An isoleucine on a strand of the DUF4174 domain-containing protein from Lentimicrobium sat at the center of this site, with glutamates further along the same strand and a helix nearby. The binder was an 86-residue minibinder. All structures and outcomes here came from computation, and none from a laboratory measurement.

Target sequence: MKALVFVFLIIFYSGMNGIAQNRIQGWNTEKITSIQVELTSPDSETEIYIFNTKQDIDTIISFLKNIDFRELNGNSIDAEVQKNNWKCKIVFQGQRDQVYLYKKSGCVGKTSFLIDDNVIENFRIMVEELLSKAQ

Starting binder: DNMTIDVTRLSPTRFRMVVRFDDGREIRFEIGANNIKIREPSEFGFTKNGDDTFTLTGDISEDLQQATADAVEATLAEAQAAAAAQ

That central residue was target Ile50. The binder's fourth strand ran alongside it, pairing backbone to backbone with target Thr46, Ile48, Ile50 and Asn52, while its fifth strand reached target Ser34, Gln36 and Gln93. Every substitution below was in the binder, and each candidate was built on the working design, the best one up to that point.

## Candidate 1: Asp1Ser

Asp1, at the binder's N-terminus, had no lasting contact with the target. In the Asp1Ser variant, the predicted bond with the target was about as strong as in the working design, which stayed unchanged. Serine made no steady contact either, so the charge here probably mattered little.

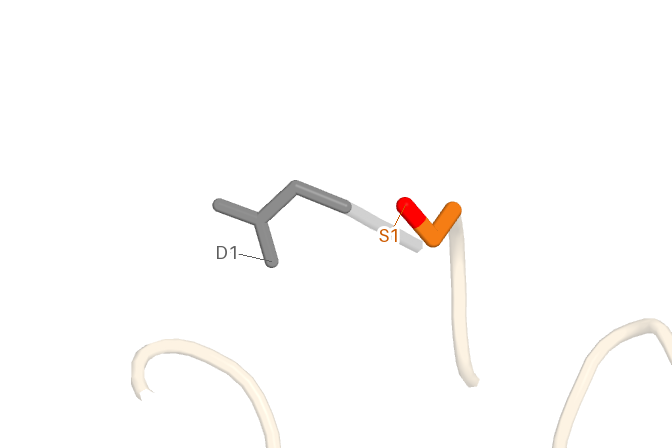
Asp1Ser, with no target residue near enough to draw; close-ups show the old side chain in gray, the new one in orange and target residues in blue. Dashes in these pictures mark polar contacts in a single prediction; the description keeps to bonds found in a majority of the models.

## Candidate 2: Arg39Phe

Arg39, on the fourth strand, lay against target Glu45 and formed salt bridges with it and Glu47. With Arg39Phe in place, the target was predicted to be engaged less well, and the substitution was dropped. The variant could not be placed reliably on the target. An uncharged ring was presumably a poor replacement for a cation beside these carboxylates.

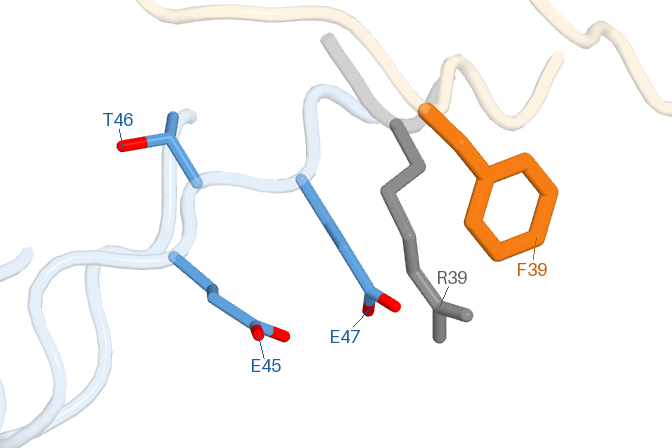
Arg39Phe with target Glu45, Thr46 and Glu47.

## Candidate 3: Ala33Lys + Glu40Pro + Phe46Tyr + Thr47Ser

Ala33 grazed target Asn52, and Thr47 grazed target Gln36. Glu40 paired with the backbone of target Thr46 and touched Ile48, while Phe46 rested on target Ile50 and hydrogen-bonded to Gln36 through its backbone. The variant's computed affinity sank below that of the working design, so it was set aside.

Pro40 lost the strand pairing, as might be expected of a residue with no backbone NH. Tyr46 traded its contacts for one with target Ile48, and binder Lys48 lost its bonds to target Gln36 and Gln93. These losses probably outweighed a new salt bridge from binder Lys37 to target Glu47, though no single substitution could be blamed.

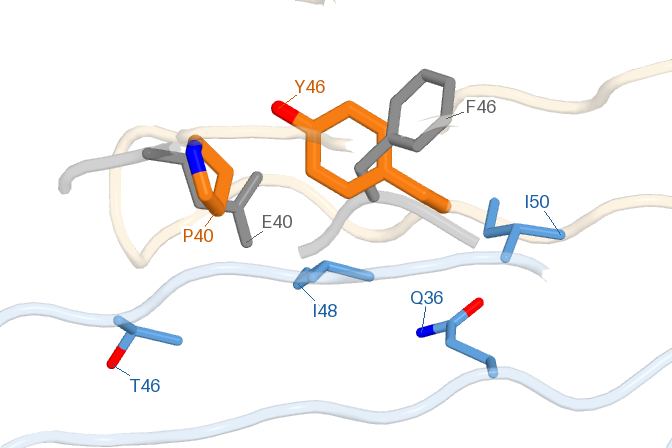
Phe46Tyr and Glu40Pro with target Gln36, Thr46, Ile48 and Ile50.

## Candidate 4: Lys48Gln

Lys48, on the fifth strand, lay across target Ser34 and Ile50, its backbone bonding to Gln36 and Gln93. The modelled bond was weaker in the Lys48Gln variant, which was not kept. Glutamine added hydrogen bonds to target Ser34 and Asn52, but binder Glu40 lost its pairing with target Thr46, and binder Arg39 no longer lay against Glu45. The new polar contacts apparently did not make up for a looser fit further along.

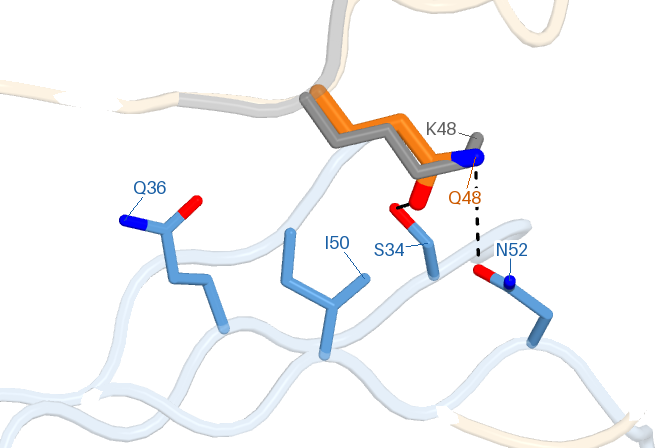
Lys48Gln with target Ser34, Gln36, Ile50 and Asn52.

## Candidate 5: Ala33Tyr + Lys37Met + Arg39Thr + Lys48Ile

Ala33 sat at the fringe by target Asn52, Lys37 leaned on target Tyr49, Arg39 paired with the target glutamates, and Lys48 covered target Ser34 and Ile50. With these substitutions, predicted engagement was far worse, and they were discarded. No dependable binding arrangement emerged. Stripping several positive charges from a face opposite an acidic strand was a plausible cause.

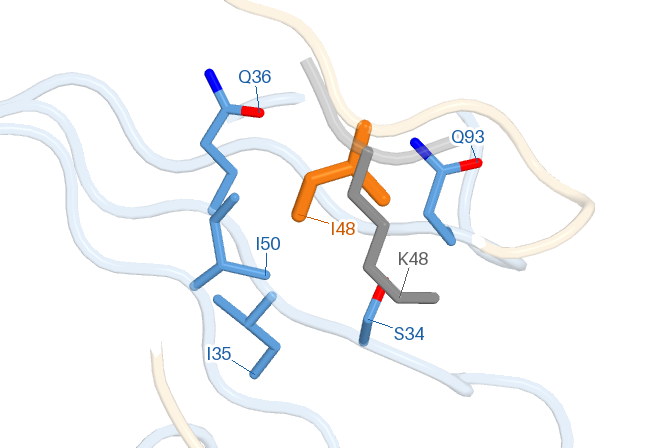
Lys48Ile with target Ser34, Gln36, Ile50 and Gln93.

## Candidate 6: Ala33Ile + Asn34Leu + Ile38Met + Phe46Tyr

Next to the peripheral Ala33, Asn34 paired with the backbone of target Asn52 and touched Thr53. Ile38 paired with target Ile48 and, like Phe46, contacted target Ile50. Predicted affinity fell far below that of the working design, which stood. The variant's position on the target was uncertain, leaving no contacts to interpret. Greasy residues in a polar loop, or altered shapes over the target isoleucines, may have been responsible.

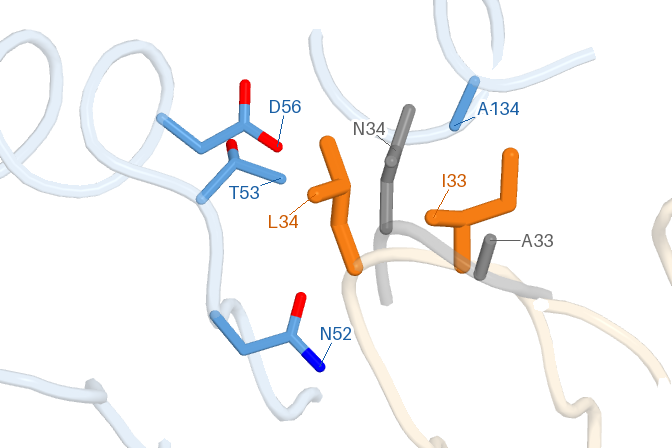
Asn34Leu and Ala33Ile, laid onto the earlier design's pose, with target Asn52, Thr53, Asp56 and Ala134.

## Candidate 7: Lys48Tyr

Lys48 again was the residue spanning target Ser34 and Ile50, with backbone bonds to Gln36 and Gln93. In the Lys48Tyr variant, the predicted bond was stronger, and this became the working design.

Tyrosine kept these contacts except the one to Gln93. Binder Lys37 gained a salt bridge to Glu128 and contact with Leu131 on the target helix, while binder Ile38 lost touch with target Ile50. A broad ring may have covered the Ser34 and Ile50 surface better than a flexible lysine did.

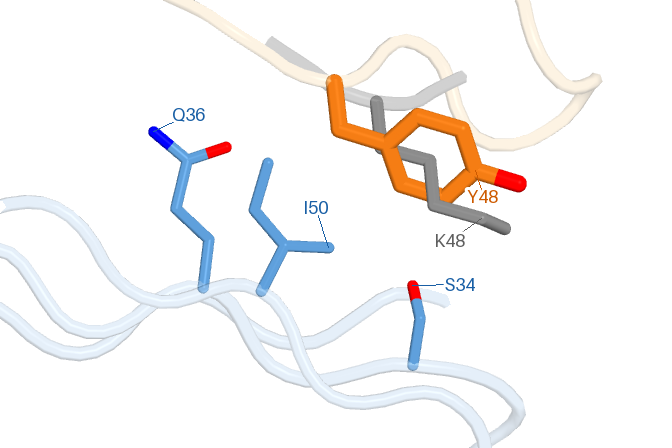
Lys48Tyr with target Ser34, Gln36 and Ile50.

## Candidate 8: Ile27Leu + Asn35Ser + Lys37Arg + Glu40Leu

Ile27 was away from the interface. Asn35 touched target Phe51 and Leu131, Lys37 reached target Tyr49, Leu131 and Glu128, and Glu40 met target Thr46 and Ile48. With this set in place, the target was engaged less well in the model, and none of it was retained.

Arg37 added a salt bridge to target Glu47, and Leu40 preserved the old contacts, but the shorter Ser35 no longer reached target Leu131. That loss may have mattered, although the contacts gave no clear explanation.

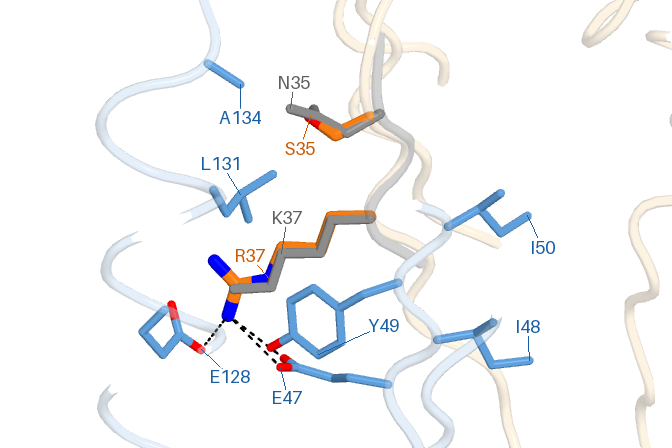
Lys37Arg and Asn35Ser with target Glu47, Tyr49, Glu128 and Leu131.

## Candidate 9: Arg14Tyr + Ala33Gly + Ile38Leu + Asn49Val

Arg14 brushed target Leu131 and Gln135, and Asn49 brushed target Gln93. Ala33 now bonded through its backbone to target Asn52, and Ile38 paired with target Ile48. The variant's expected affinity dropped far below the working design's, and it was abandoned. The model found no convincing placement. Glycine may have loosened the loop, and leucine favors strands less than isoleucine does, but neither was tested alone.

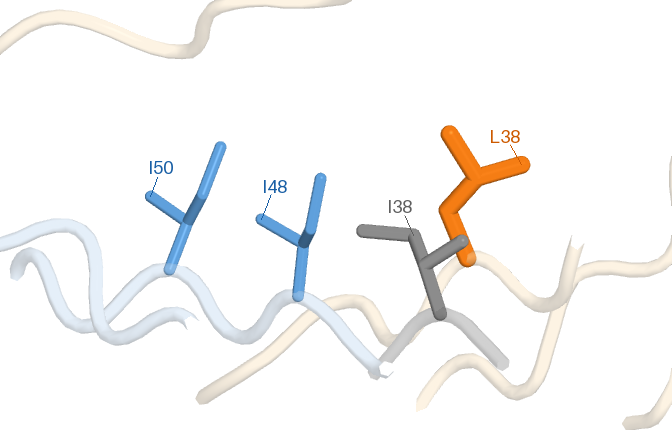
Ile38Leu with target Ile48 and Ile50.

## Candidate 10: Ile38Val

Ile38 met target Ile48 through both backbone and side chain. The computed bond was weaker in the Ile38Val variant, so isoleucine stayed. Valine, a methylene smaller, kept the same contacts, and binder Phe46 regained contact with target Ile50. The contacts did not account for the decline.

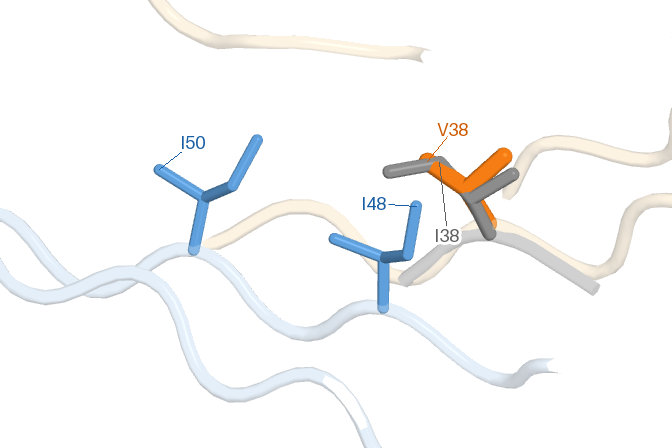
Ile38Val with target Ile48 and Ile50.

## Candidate 11: Arg28Asp + Asn34Asp + Ile38Val + Glu40Leu

Arg28 had no steady target contact. Asn34 sat against target Asn52 and Thr53, Ile38 against target Ile48, and Glu40 against target Thr46 and Ile48. With these substitutions, the target was predicted to be engaged far better, and all were carried into the working design.

Asp34 and Val38 kept their predecessors' contacts, and Asp28 stayed clear of the target. Leu40 added side-chain contact with target Thr46, and binder Phe46 settled onto target Ile50. Replacing a carboxylate with leucine near an acidic strand made chemical sense. However, Glu40Leu had appeared in a losing set and Ile38Val had lost alone, so the credit belonged to the combination.

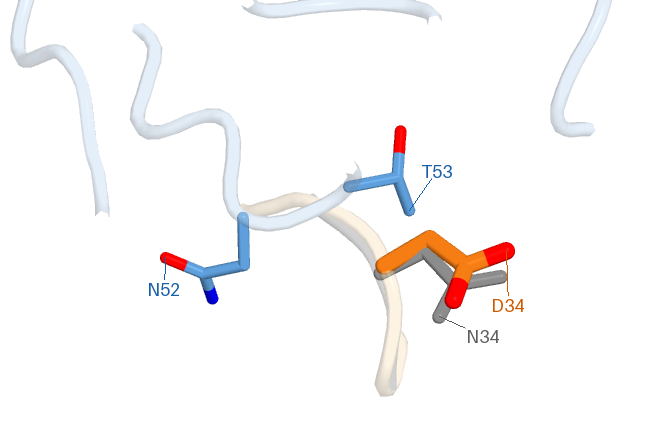
Asn34Asp with target Asn52 and Thr53.

## Candidate 12: Ala33Gly + Lys37Leu + Phe46Leu + Phe54Pro

Ala33 and Phe54 only skimmed target Asn52 and Ile50, respectively. Lys37 lay on target Tyr49 and Leu131, and Phe46 on target Ile50. Modelled affinity sank far below the working design's, and the set was rejected. No trustworthy complex was obtained. Proline in the sixth strand could have disturbed the binder's sheet, on top of the lost charge and aromatic rings.

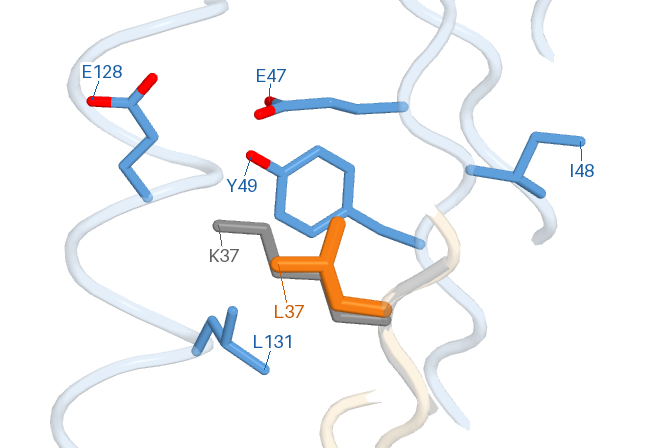
Lys37Leu with target Glu47, Tyr49, Glu128 and Leu131.

## Candidate 13: Ser11Thr + Glu30Thr + Ser42Asn + Tyr48Lys

Ser11 made no steady contact, and Glu30 just reached target Leu131. Ser42 hydrogen-bonded to the backbone of target Ser44, and Tyr48 covered target Ser34 and Ile50. In this variant the predicted bond was about as strong as before, so the working design was unchanged.

Asn42 extended its hydrogen bonding to target Glu45 and Thr46. Lys48 gave up target Ser34 but bonded to Asn52, and binder Thr13 reached the backbone of target Gln135. These gains may have offset losing the tyrosine.

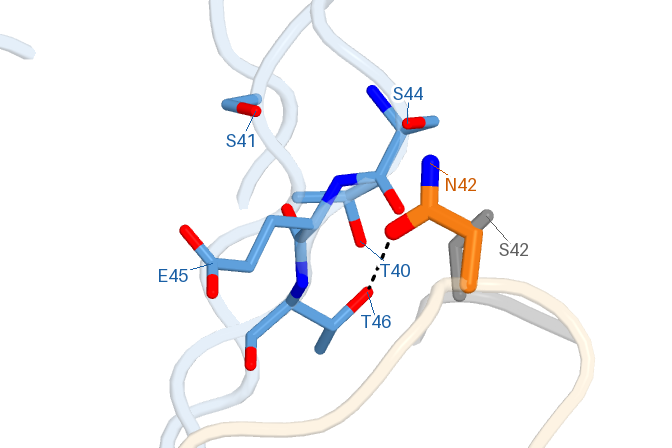
Ser42Asn with target Ser44, Glu45 and Thr46.

## Candidate 14: Lys37Glu

Lys37 rested on target Tyr49 and Leu131. With Lys37Glu in place, predicted engagement was far worse, and lysine was retained. Glutamate touched the same residues, while binder Arg39 slipped off target Glu45. The likely trouble was charge: target Glu47 and Glu128 flanked this position and would repel a carboxylate, even though the lysine had no steady salt bridge in this working design.

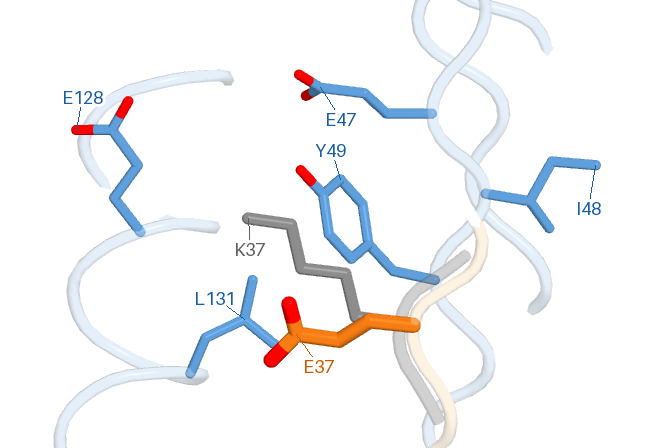
Lys37Glu with target Glu47, Tyr49, Glu128 and Leu131.

## Candidate 15: Val38Glu + Arg39Asp + Pro41Phe + Phe46Met

Val38 contacted target Ile48, Arg39 target Glu45, and Phe46 target Ile50, while Pro41 lightly touched target Ser44. The variant's computed affinity fell far below the working design's, and it went no further. Its docking could not be resolved with confidence. New acids facing a hydrophobic patch and a glutamate-rich strand were reasonable suspects.

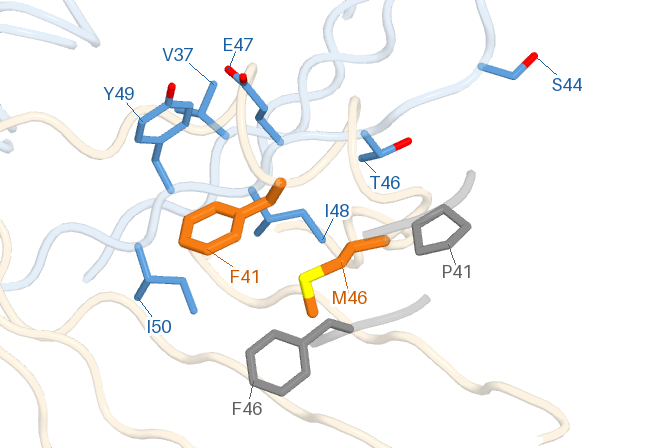
Phe46Met and Pro41Phe, laid onto the earlier design's pose, with target Ser44, Thr46, Ile48 and Ile50.

## Candidate 16: Arg14Tyr + Ala33His + Val38Tyr + Asn49Tyr

Arg14, Ala33 and Asn49 made glancing contacts around the rim, whereas Val38 sat centrally against target Ile48. The predicted bond was far weaker in this variant, which was not adopted. Again the placement was unreliable. Tyrosine at 38 may have crowded the paired strands, though any of the new rings could have contributed.

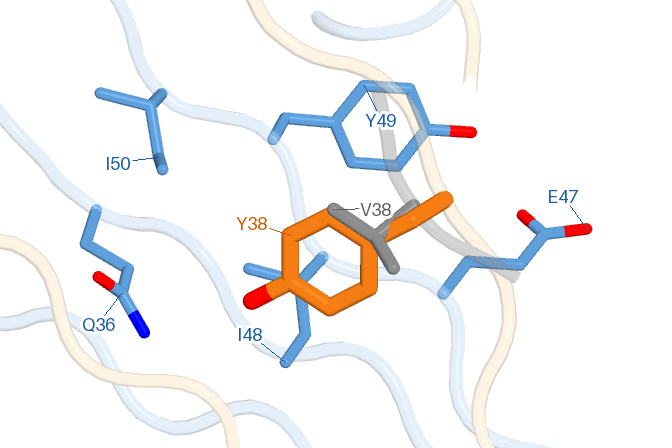
Val38Tyr, laid onto the earlier design's pose, with target Gln36, Ile48 and Ile50.

## Candidate 17: Val38Thr + Ser42Asn + Tyr48Lys + Ala83Lys

Val38 touched target Ile48, Ser42 bonded to target Ser44, Tyr48 lay over target Ser34 and Ile50, and Ala83, on the binder's helix, had no steady contact. With these substitutions, the model engaged the target less well, and the working design stood.

Thr38 kept valine's contacts, Asn42 added bonds to target Thr46, and Lys48 lost target Ser34. Since Ser42Asn + Tyr48Lys had appeared in a level candidate, suspicion fell on threonine's hydroxyl beside target Ile48, but the other substitutions differed too.

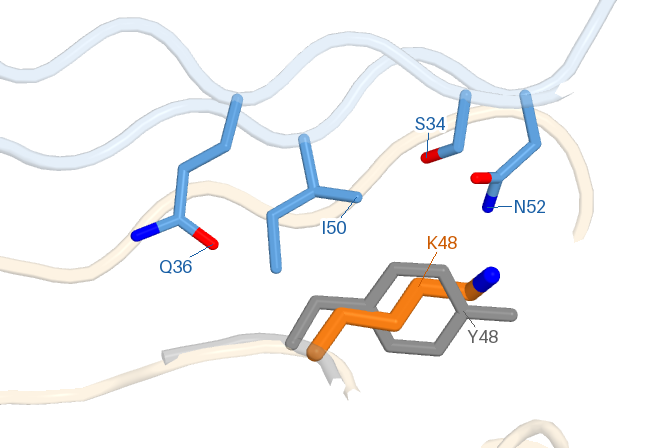
Tyr48Lys with target Ser34, Gln36, Ile50 and Asn52.

## The final design and what the target wanted

The best design was candidate 11, carrying Arg28Asp + Asn34Asp + Ile38Val + Glu40Leu + Lys48Tyr. Its predicted binding was far better than the start's, and its interface was modelled with confidence.

Final binder: DNMTIDVTRLSPTRFRMVVRFDDGREIDFEIGADNIKVRLPSEFGFTYNGDDTFTLTGDISEDLQQATADAVEATLAEAQAAAAAQ

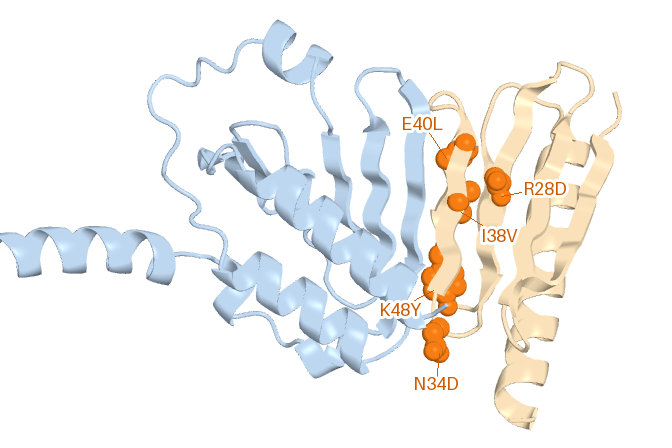
The whole final complex, with the target in pale blue, the binder in pale orange and side chains that differ from the start as orange spheres.

The predictions favored an unbroken strand pairing, with binder positions 34, 36, 38, 40 and 42 bonded to the backbones of target Asn52, Ile50, Ile48, Thr46 and Ser44. Target Ile48 and Ile50 were best covered by hydrophobic side chains: Ile36, a compact branched residue at 38, Leu40 and Phe46, with valine at 38 favored only in combination. Tyrosine suited binder position 48, over target Ser34 and Ile50, although lysine held level in one set. Small polar residues fitted binder positions 34 and 42 at the ends.

On the strand's other face, the predictions favored positive charge at binder positions 37 and 39, near target Glu45, Glu47 and Glu128. They argued most directly against an acid at 37, phenylalanine at 39 and glutamine at 48. Proline in the strands and bulky or polar residues at 38 also looked best avoided, though that evidence came only from combined substitutions.